Mutating a nanobody against TsaE

The nanobody covered a patch on TsaE, a tRNA threonylcarbamoyladenosine biosynthesis protein from a Bacteroidota bacterium, where the N-terminal strand lay beside the helix that followed it. The patch had a hydrophobic center bordered by polar and charged side chains. The structures and binding effects described here were plausible, but all were computed and none was measured.

Target sequence: MVFKVVDLEQSFPLMMDYLLSQDQQKNIYLLKGDLGSGKTTFVKEFVQYLGGEGVHVDSPTFSIVNTYDFTGKIIHHFDLYRLESLEEIEDIGFMEYIDSGNTCFIEWPEKIAEFLPIERVVHIGITVSLNECREYSFS

Starting nanobody sequence: QVQLQESGGGLVQAGGSLRLSCAVSGIIFSDVNVYWYRQAPGKQRELVAIISKGGLIMYADSAKGRFTISRDNTKNTVYLQMDNLKPEDTAVYYCNAVRKGTFYWGQGTQVTVSS

Predicted complex (target, then binder):
């Protein structure tokens, strides 16, 4: 499914409804896109949509993982850009977060995507074009 | 209680047309986003078209140029006009209304396109 978005404020609720209407097992979101494409913004909008208004969502580039706990929900937000090997990813306890069954957002997932349970995974691609248009692909 | 009732499905020859309706009651219609989904036997449910409460319209690639979504706020109804139907459009079609993160589903209407 591909969404071509000109007005992000109007389109985010529709994309969120689309994602939340899918199989309940689908709760690992692999975010792919260039730096500045809007990966962290997507996580922020998702958290706000679920009732996390006031939850501080920032890029986990330096912390590697941020956990958001609000309204009875737990979300783990990863940025794996700075990790160079599977061993480094395992050292942060990555699979323990996955095995928790909680919702996970993973920025820069390329090194670990093939090791994740396919029945839980949604691939989210974000590309930016002229005039602040974004294209969101879900697969 | 909130109720969504699809109608307008049926059997049609390839190249034909159908108009589906989704009548919404028990909720403020002007405050809902409405989605058409379809599900063919043995396949996952897929999005077909969206019409937001603000009138924003989006189509899946499979629907572009053939299907038209519209809404009539005076009749609390969303329509899906389906033209140039193909056998691969055969599915149960569901409407979905969403208000403030709450999802309401219809029972579905069968569309069958014969070759």
């Amino acid at each position: 499914m591909v969404f071509k978005v000109v007005d992000l404020e109007q389109s985010f609720p529709l994309m969120m409804d689309y994602l939340l209407s899918q199989d309940q097992q689908k709760n690992i979101y692999l975010l792919k896109g260039d730096l500045g494409s809007g990966k962290t913004t997507f996580v922020k909008e998702f958290v706000q949509y679920l009732g996390g208004e006031g939850v501080h969502v920032d890029s986990p580039t330096f912390s590697i993982v941020n956990t958001y706990d609000f309204t009875g929900k737990i979300i783990h937000h990863f940025d794996l850009y700075r990790l160079e090997s599977l061993e480094e990813i395992e050292d942060i306890g990555f699979m323990e977060y996955i095995d928790s069954g909680n919702t996970c957002f993973i920025e820069w997932p390329e090194k670990i995507a093939e090791f994740l349970p396919i029945e839980r995974v949604v691939h989210i691609g974000i590309t930016v074009s002229l005039n602040e248009c974004r294209e969101y692909s879900f697969s | 209680q909130v109720q969504l009732q699809e109608s307008g499905g049926g059997l049609v020859q390839a190249g034909g047309s159908l108009r589906l309706s989704c009548a919404v009651s028990g909720i403020i219609f002007s405050d809902v986003n409405v989605y058409w989904y379809r599900q063919a036997p043995g396949k996952q449910r897929e999005l077909v078209a969206i019409i937001s409460k603000g009138g924003l319209i989006m189509y899946a690639d499979s629907a572009k140029g053939r299907f038209t979504i519209s809404r009539d706020n005076t009749k609390n109804t969303v329509y899906l006009q389906m033209d140039n139907l193909k056998p691969e459009d055969t599915a149960v079609y569901y409407c979905n209304a969403v208000r403030k993160g709450t999802f309401y589903w219809g029972q579905g209407t069968q569309v069958t396109v014969s070759s």

Residues were numbered sequentially along each chain, with no antibody scheme applied. In the starting model, binder N33 of CDR1 and I50, S52 and L56 of CDR2 gathered around target L14, while binder I50 and M58 rested on target F3. Binder Y35 of CDR1 and V98 and F103 of CDR3 met target D17. From the binder's framework, Y37 hydrogen-bonded to target S21 and L47 lay against target M1 and Y18.

Trial 1. The predicted effect of Y35R+S52D was weaker binding than that computed for the starting design. Binder Y35 had lain against target D17 and hydrogen-bonded to it, and binder S52 had touched target L14. The variant could not be placed reliably, so its new contacts were unknown. Arginine could in principle have paired with the target's aspartate, but it removed an aromatic ring, while D52 brought a binder charge next to a hydrophobic leucine. Either mutation could have been responsible, and neither was kept.

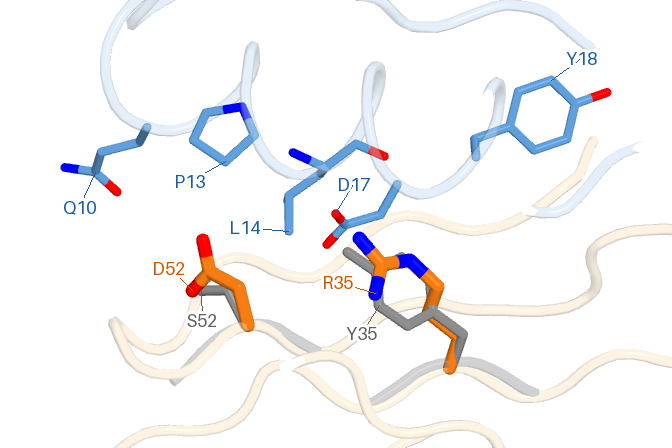
Y35R+S52D overlaid on the earlier design's pose, with old side chains in gray, new ones in orange, and target Q10, P13, L14, D17 and Y18 in blue. Here and below, any dashes link polar atoms that lie close in one sampled model; the discussion ignores those that don't recur across predictions.

Trial 2. The predicted binding outcome for S52L, again compared with the starting design, was a loss. The binder's small serine had fitted against target L14, whereas the leucine variant gave no dependable binding geometry. Pairing leucines is often favorable, but binder N33, I50 and L56 already surrounded this one, and there may have been no room for a larger neighbor. The starting design remained the best design so far.

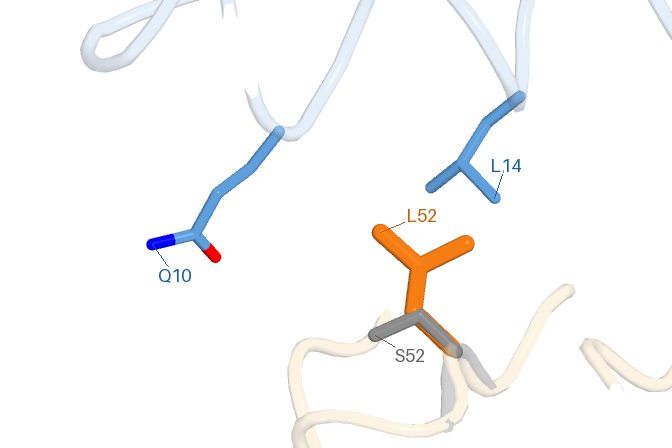
S52L overlaid on the earlier design's pose, beside target Q10 and L14.

Trial 3. The M58F mutation was predicted to help binding. Methionine at this CDR2 position had contacted only target F3. Phenylalanine kept that contact and also reached target S11 and L14, bridging the strand and the helix. Elsewhere, binder Y35 gained a hydrogen bond to the backbone of target L14 and a contact with target Y18. The broad, rigid ring probably filled the hydrophobic space better than the flexible methionine, and may have adjusted how the nanobody sat. M58F was carried forward.

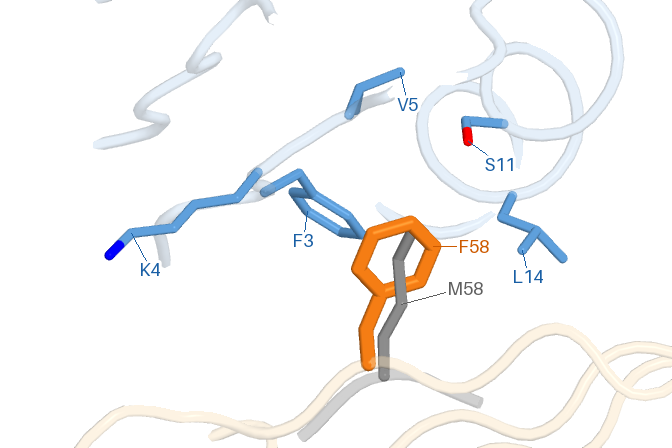
M58F with target F3, K4, V5, S11 and L14.

Trial 4. The V98L variant was assessed next, and its computed binding was far weaker than that of the best design so far. Binder V98 had sat against target D17, and with leucine in its place no convincing complex emerged. Leucine is longer than valine and branches farther from the backbone, so it may have crowded the spot where CDR3 approached the target helix. The mutation was dropped.

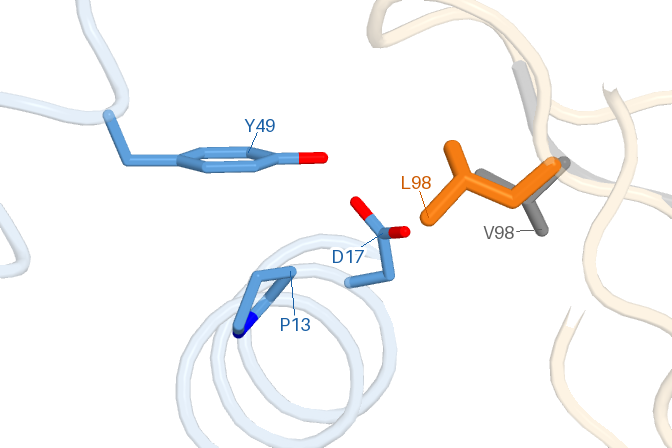
V98L overlaid on the earlier design's pose, near target P13, D17 and Y49.

Trial 5. The predicted effect of F103L was much weaker binding. The ring of binder F103 had stretched along the helix over target D17, L20 and S21, while the variant's position was too uncertain to assign contacts. Leucine preserved hydrophobic character, which suggested that the size and flat face of the ring also mattered. F103 stayed in the binder.

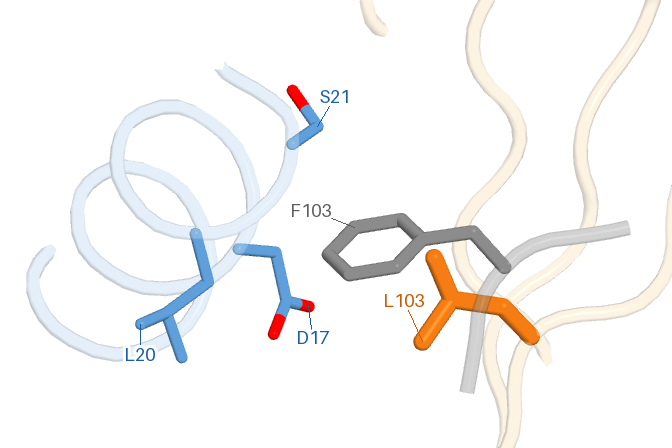
F103L with target D17, L20 and S21.

Trial 6. For Y35D, set against the best design so far, the modelled outcome was a large loss of binding. Binder Y35 had hydrogen-bonded to the backbone of target L14 and leaned on target Y18. The aspartate variant had no reliable placement. Its short side chain was unlikely to reproduce either interaction, and its negative charge may have been repelled by nearby target D17. The mutation was discarded.

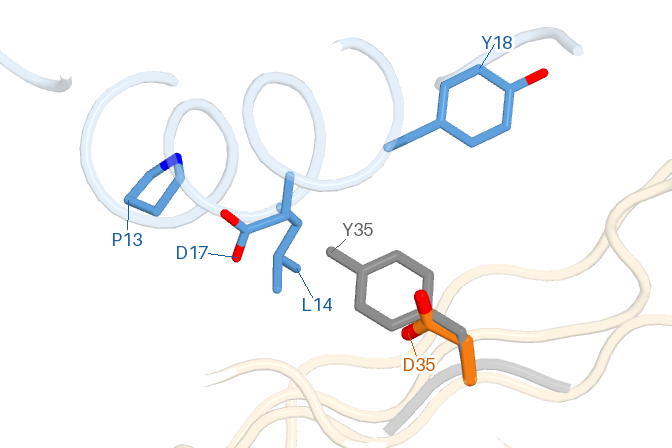
Y35D overlaid on the earlier design's pose, among target P13, L14, D17 and Y18.

Trial 7. The F58L+G101D pair was predicted to hurt binding severely. Binder F58 had covered target F3, S11 and L14, and binder G101 in CDR3 had only grazed target D17 and Y49. No trustworthy arrangement was found for the variant. Leucine may have left part of the ring's space empty, and the new aspartate may have come too close to the like charge of target D17. The trial could not separate these possibilities, and both mutations were dropped.

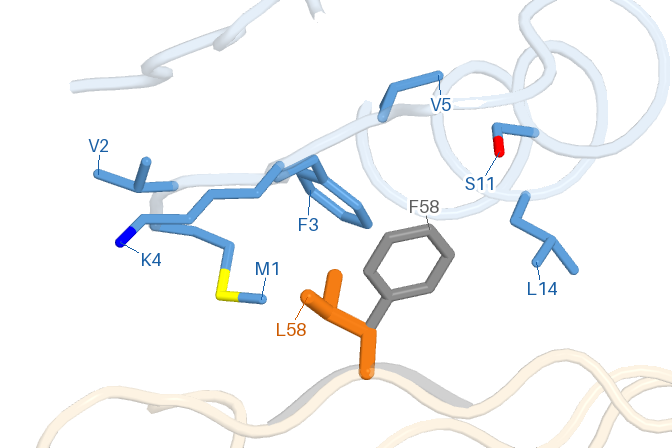
F58L overlaid on the earlier design's pose, with target residues including F3, S11 and L14.

Trial 8. The Y35W variant had far weaker predicted binding than the best design so far. The binder's tyrosine had engaged target Y18 and the backbone of target L14, but the model with tryptophan was too doubtful to read. Tryptophan is bulkier and lacks the hydroxyl at the ring's tip. Together with the aspartate result, this suggested that the site depended on tyrosine's particular shape and hydrogen bonding, and that being aromatic was not enough. Tyrosine was retained.

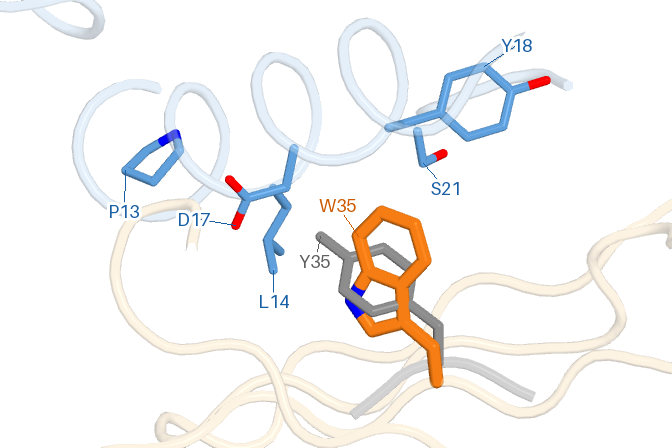
Y35W with target P13, L14, D17, Y18 and S21.

Trial 9. The computed effect of F103G was a steep drop in binding. Glycine removed the whole binder side chain that had covered target D17, L20 and S21, and the variant settled into no clear pose. It may also have made CDR3 more flexible, although loss of the ring's surface was the simpler explanation for both this result and the leucine one. The mutation was not kept.

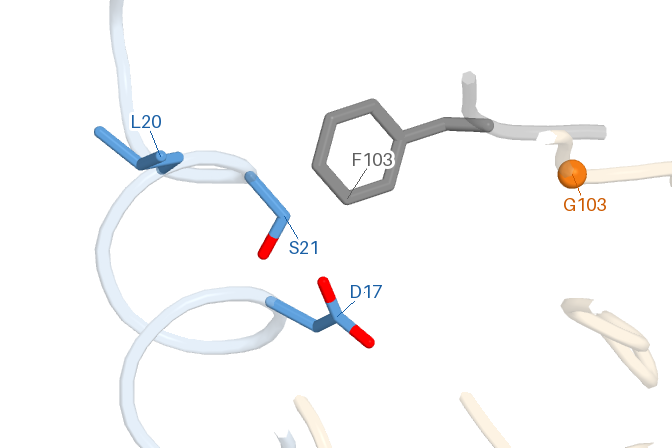
F103G with target D17, L20 and S21.

Trial 10. Relative to the best design so far, the predicted outcome for S52T was a large loss of binding. Binder S52 had rested on target L14, and the threonine variant could not be positioned with confidence. Threonine kept the hydroxyl and added only a methyl group. Since leucine had also been unfavorable here, the likeliest reading was that this part of CDR2 had very little spare room. Serine stayed.

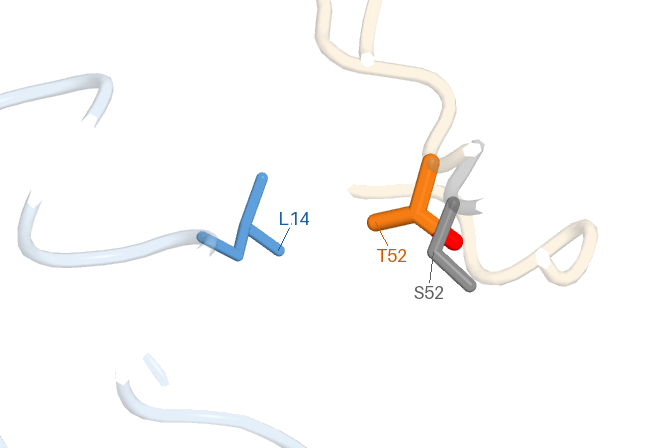
S52T beside target L14.

Trial 11. The V98P mutation helped binding in the prediction. Proline lay against target D17 just as valine had, and binder L56 lost its contact with target L14, so the contacts did not explain the gain. Proline is compact and restricts the backbone, and it may have held CDR3 in a suitable shape without the extra reach that leucine had introduced. V98P was carried forward alongside M58F.

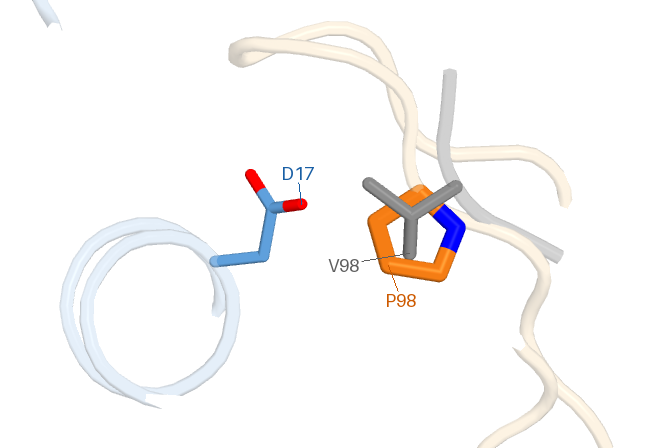
V98P beside target D17.

Trial 12. The Y35D+Y59F variant was expected to bind far more weakly than the best design so far. Binder Y35 had packed against target L14 and Y18 and hydrogen-bonded to the backbone of the former, whereas binder Y59 in CDR2 had merely brushed target M1. The variant yielded no credible complex. Y35D alone had been very damaging in an earlier background, which made it the probable cause and left the effect of Y59F unknown. Neither was kept.

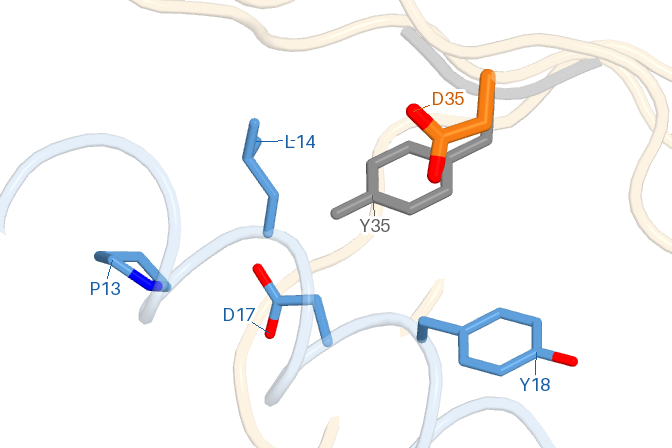
Y35D overlaid on the earlier design's pose, near target P13, L14, D17 and Y18.

Trial 13. The predicted effect of K100D+G101Q was stronger binding. In CDR3, binder K100 had made only glancing contact with target Y49, as had binder G101 with target D17. Afterward, binder D100 had no persistent target contact, but binder Q101 lay against target L20 and Y49 and hydrogen-bonded to the backbone of that tyrosine. Binder L56 also regained its contact with target L14. Glutamine plausibly suited this edge of the site because its methylene groups could pack while its amide reached a polar partner. The contacts pointed to G101Q, but neither mutation was tried alone, so the gain belonged to the pair. Both were carried forward.

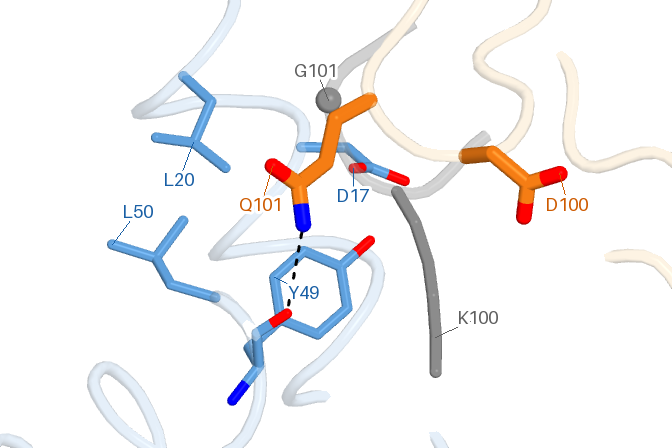
K100D+G101Q with target D17, L20, Y49 and L50.

Trial 14. The modelled binding outcome for Y35F+I50M, against the new best design so far, was a heavy loss. Binder Y35 had contacted target L14 and Y18, and binder I50 had sat on target F3 and L14. New contacts could not be established because the pose was uncertain. Phenylalanine lacked the hydroxyl that presumably bonded to the target backbone, and methionine replaced a compact branched side chain with a longer, more flexible one. Either change or both could have mattered, and both were set aside.

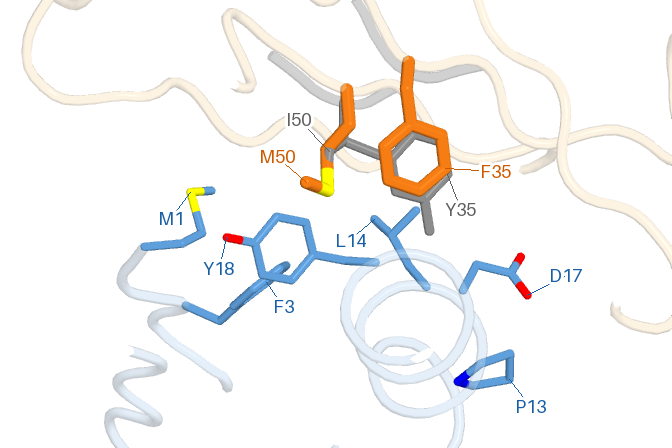
Y35F+I50M with target M1, F3, P13, L14, D17 and Y18.

Trial 15. The F103H mutation was computed to hurt binding greatly. Histidine kept the contacts that binder F103 had made with target D17 and S21 but lost target L20, and binder Q101 lost its contact with that leucine too. The smaller, more polar ring apparently could not sustain the hydrophobic packing there. This agreed with the leucine and glycine results in pointing to a need for a large, nonpolar ring. The mutation was rejected.

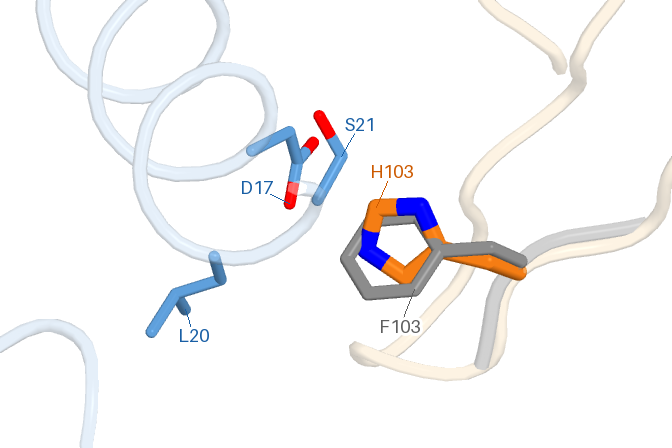
F103H with target D17, L20 and S21.

The best design overall came from trial 13 and carried M58F+V98P+K100D+G101Q. It was predicted to bind far better than the starting nanobody, and its interface was modelled with confidence.

Final nanobody sequence: QVQLQESGGGLVQAGGSLRLSCAVSGIIFSDVNVYWYRQAPGKQRELVAIISKGGLIFYADSAKGRFTISRDNTKNTVYLQMDNLKPEDTAVYYCNAPRDQTFYWGQGTQVTVSS

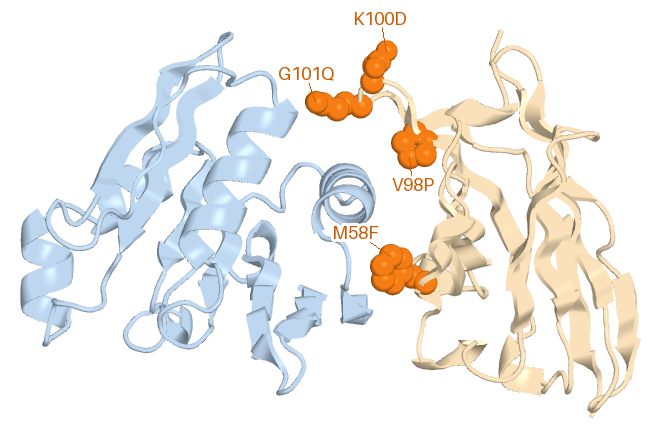
The whole final complex, with the target in pale blue, the binder in pale orange, and the side chains that differ from the start as orange spheres.

Taken together, the predictions favored a binder that covered target F3 and L14 with closely fitted hydrophobic side chains. Phenylalanine at binder position 58 bridged them, supported by binder I50 and L56, with a small serine at 52. Along the helix, they favored tyrosine at binder position 35, for packing and a hydrogen bond to the target backbone, and phenylalanine at 103 to cover target L20. Elsewhere in CDR3 they preferred a compact proline at 98 and the D100 and Q101 pair, whose glutamine extended the interface to target Y49. Binder framework residues Y37, R45 and L47 also made contacts in the final model, and binder K64 remained near the like charge of target K4, but none of these was varied.

The changes to avoid in the binder, according to the predictions, were added bulk at 52, the longer leucine at 98, aspartate or tryptophan at 35, and a smaller or more polar side chain at 103. The models favored keeping the snug fit around target L14 and D17 while adding contact where there appeared to be room, between the strand and the helix and at the edge beside CDR3.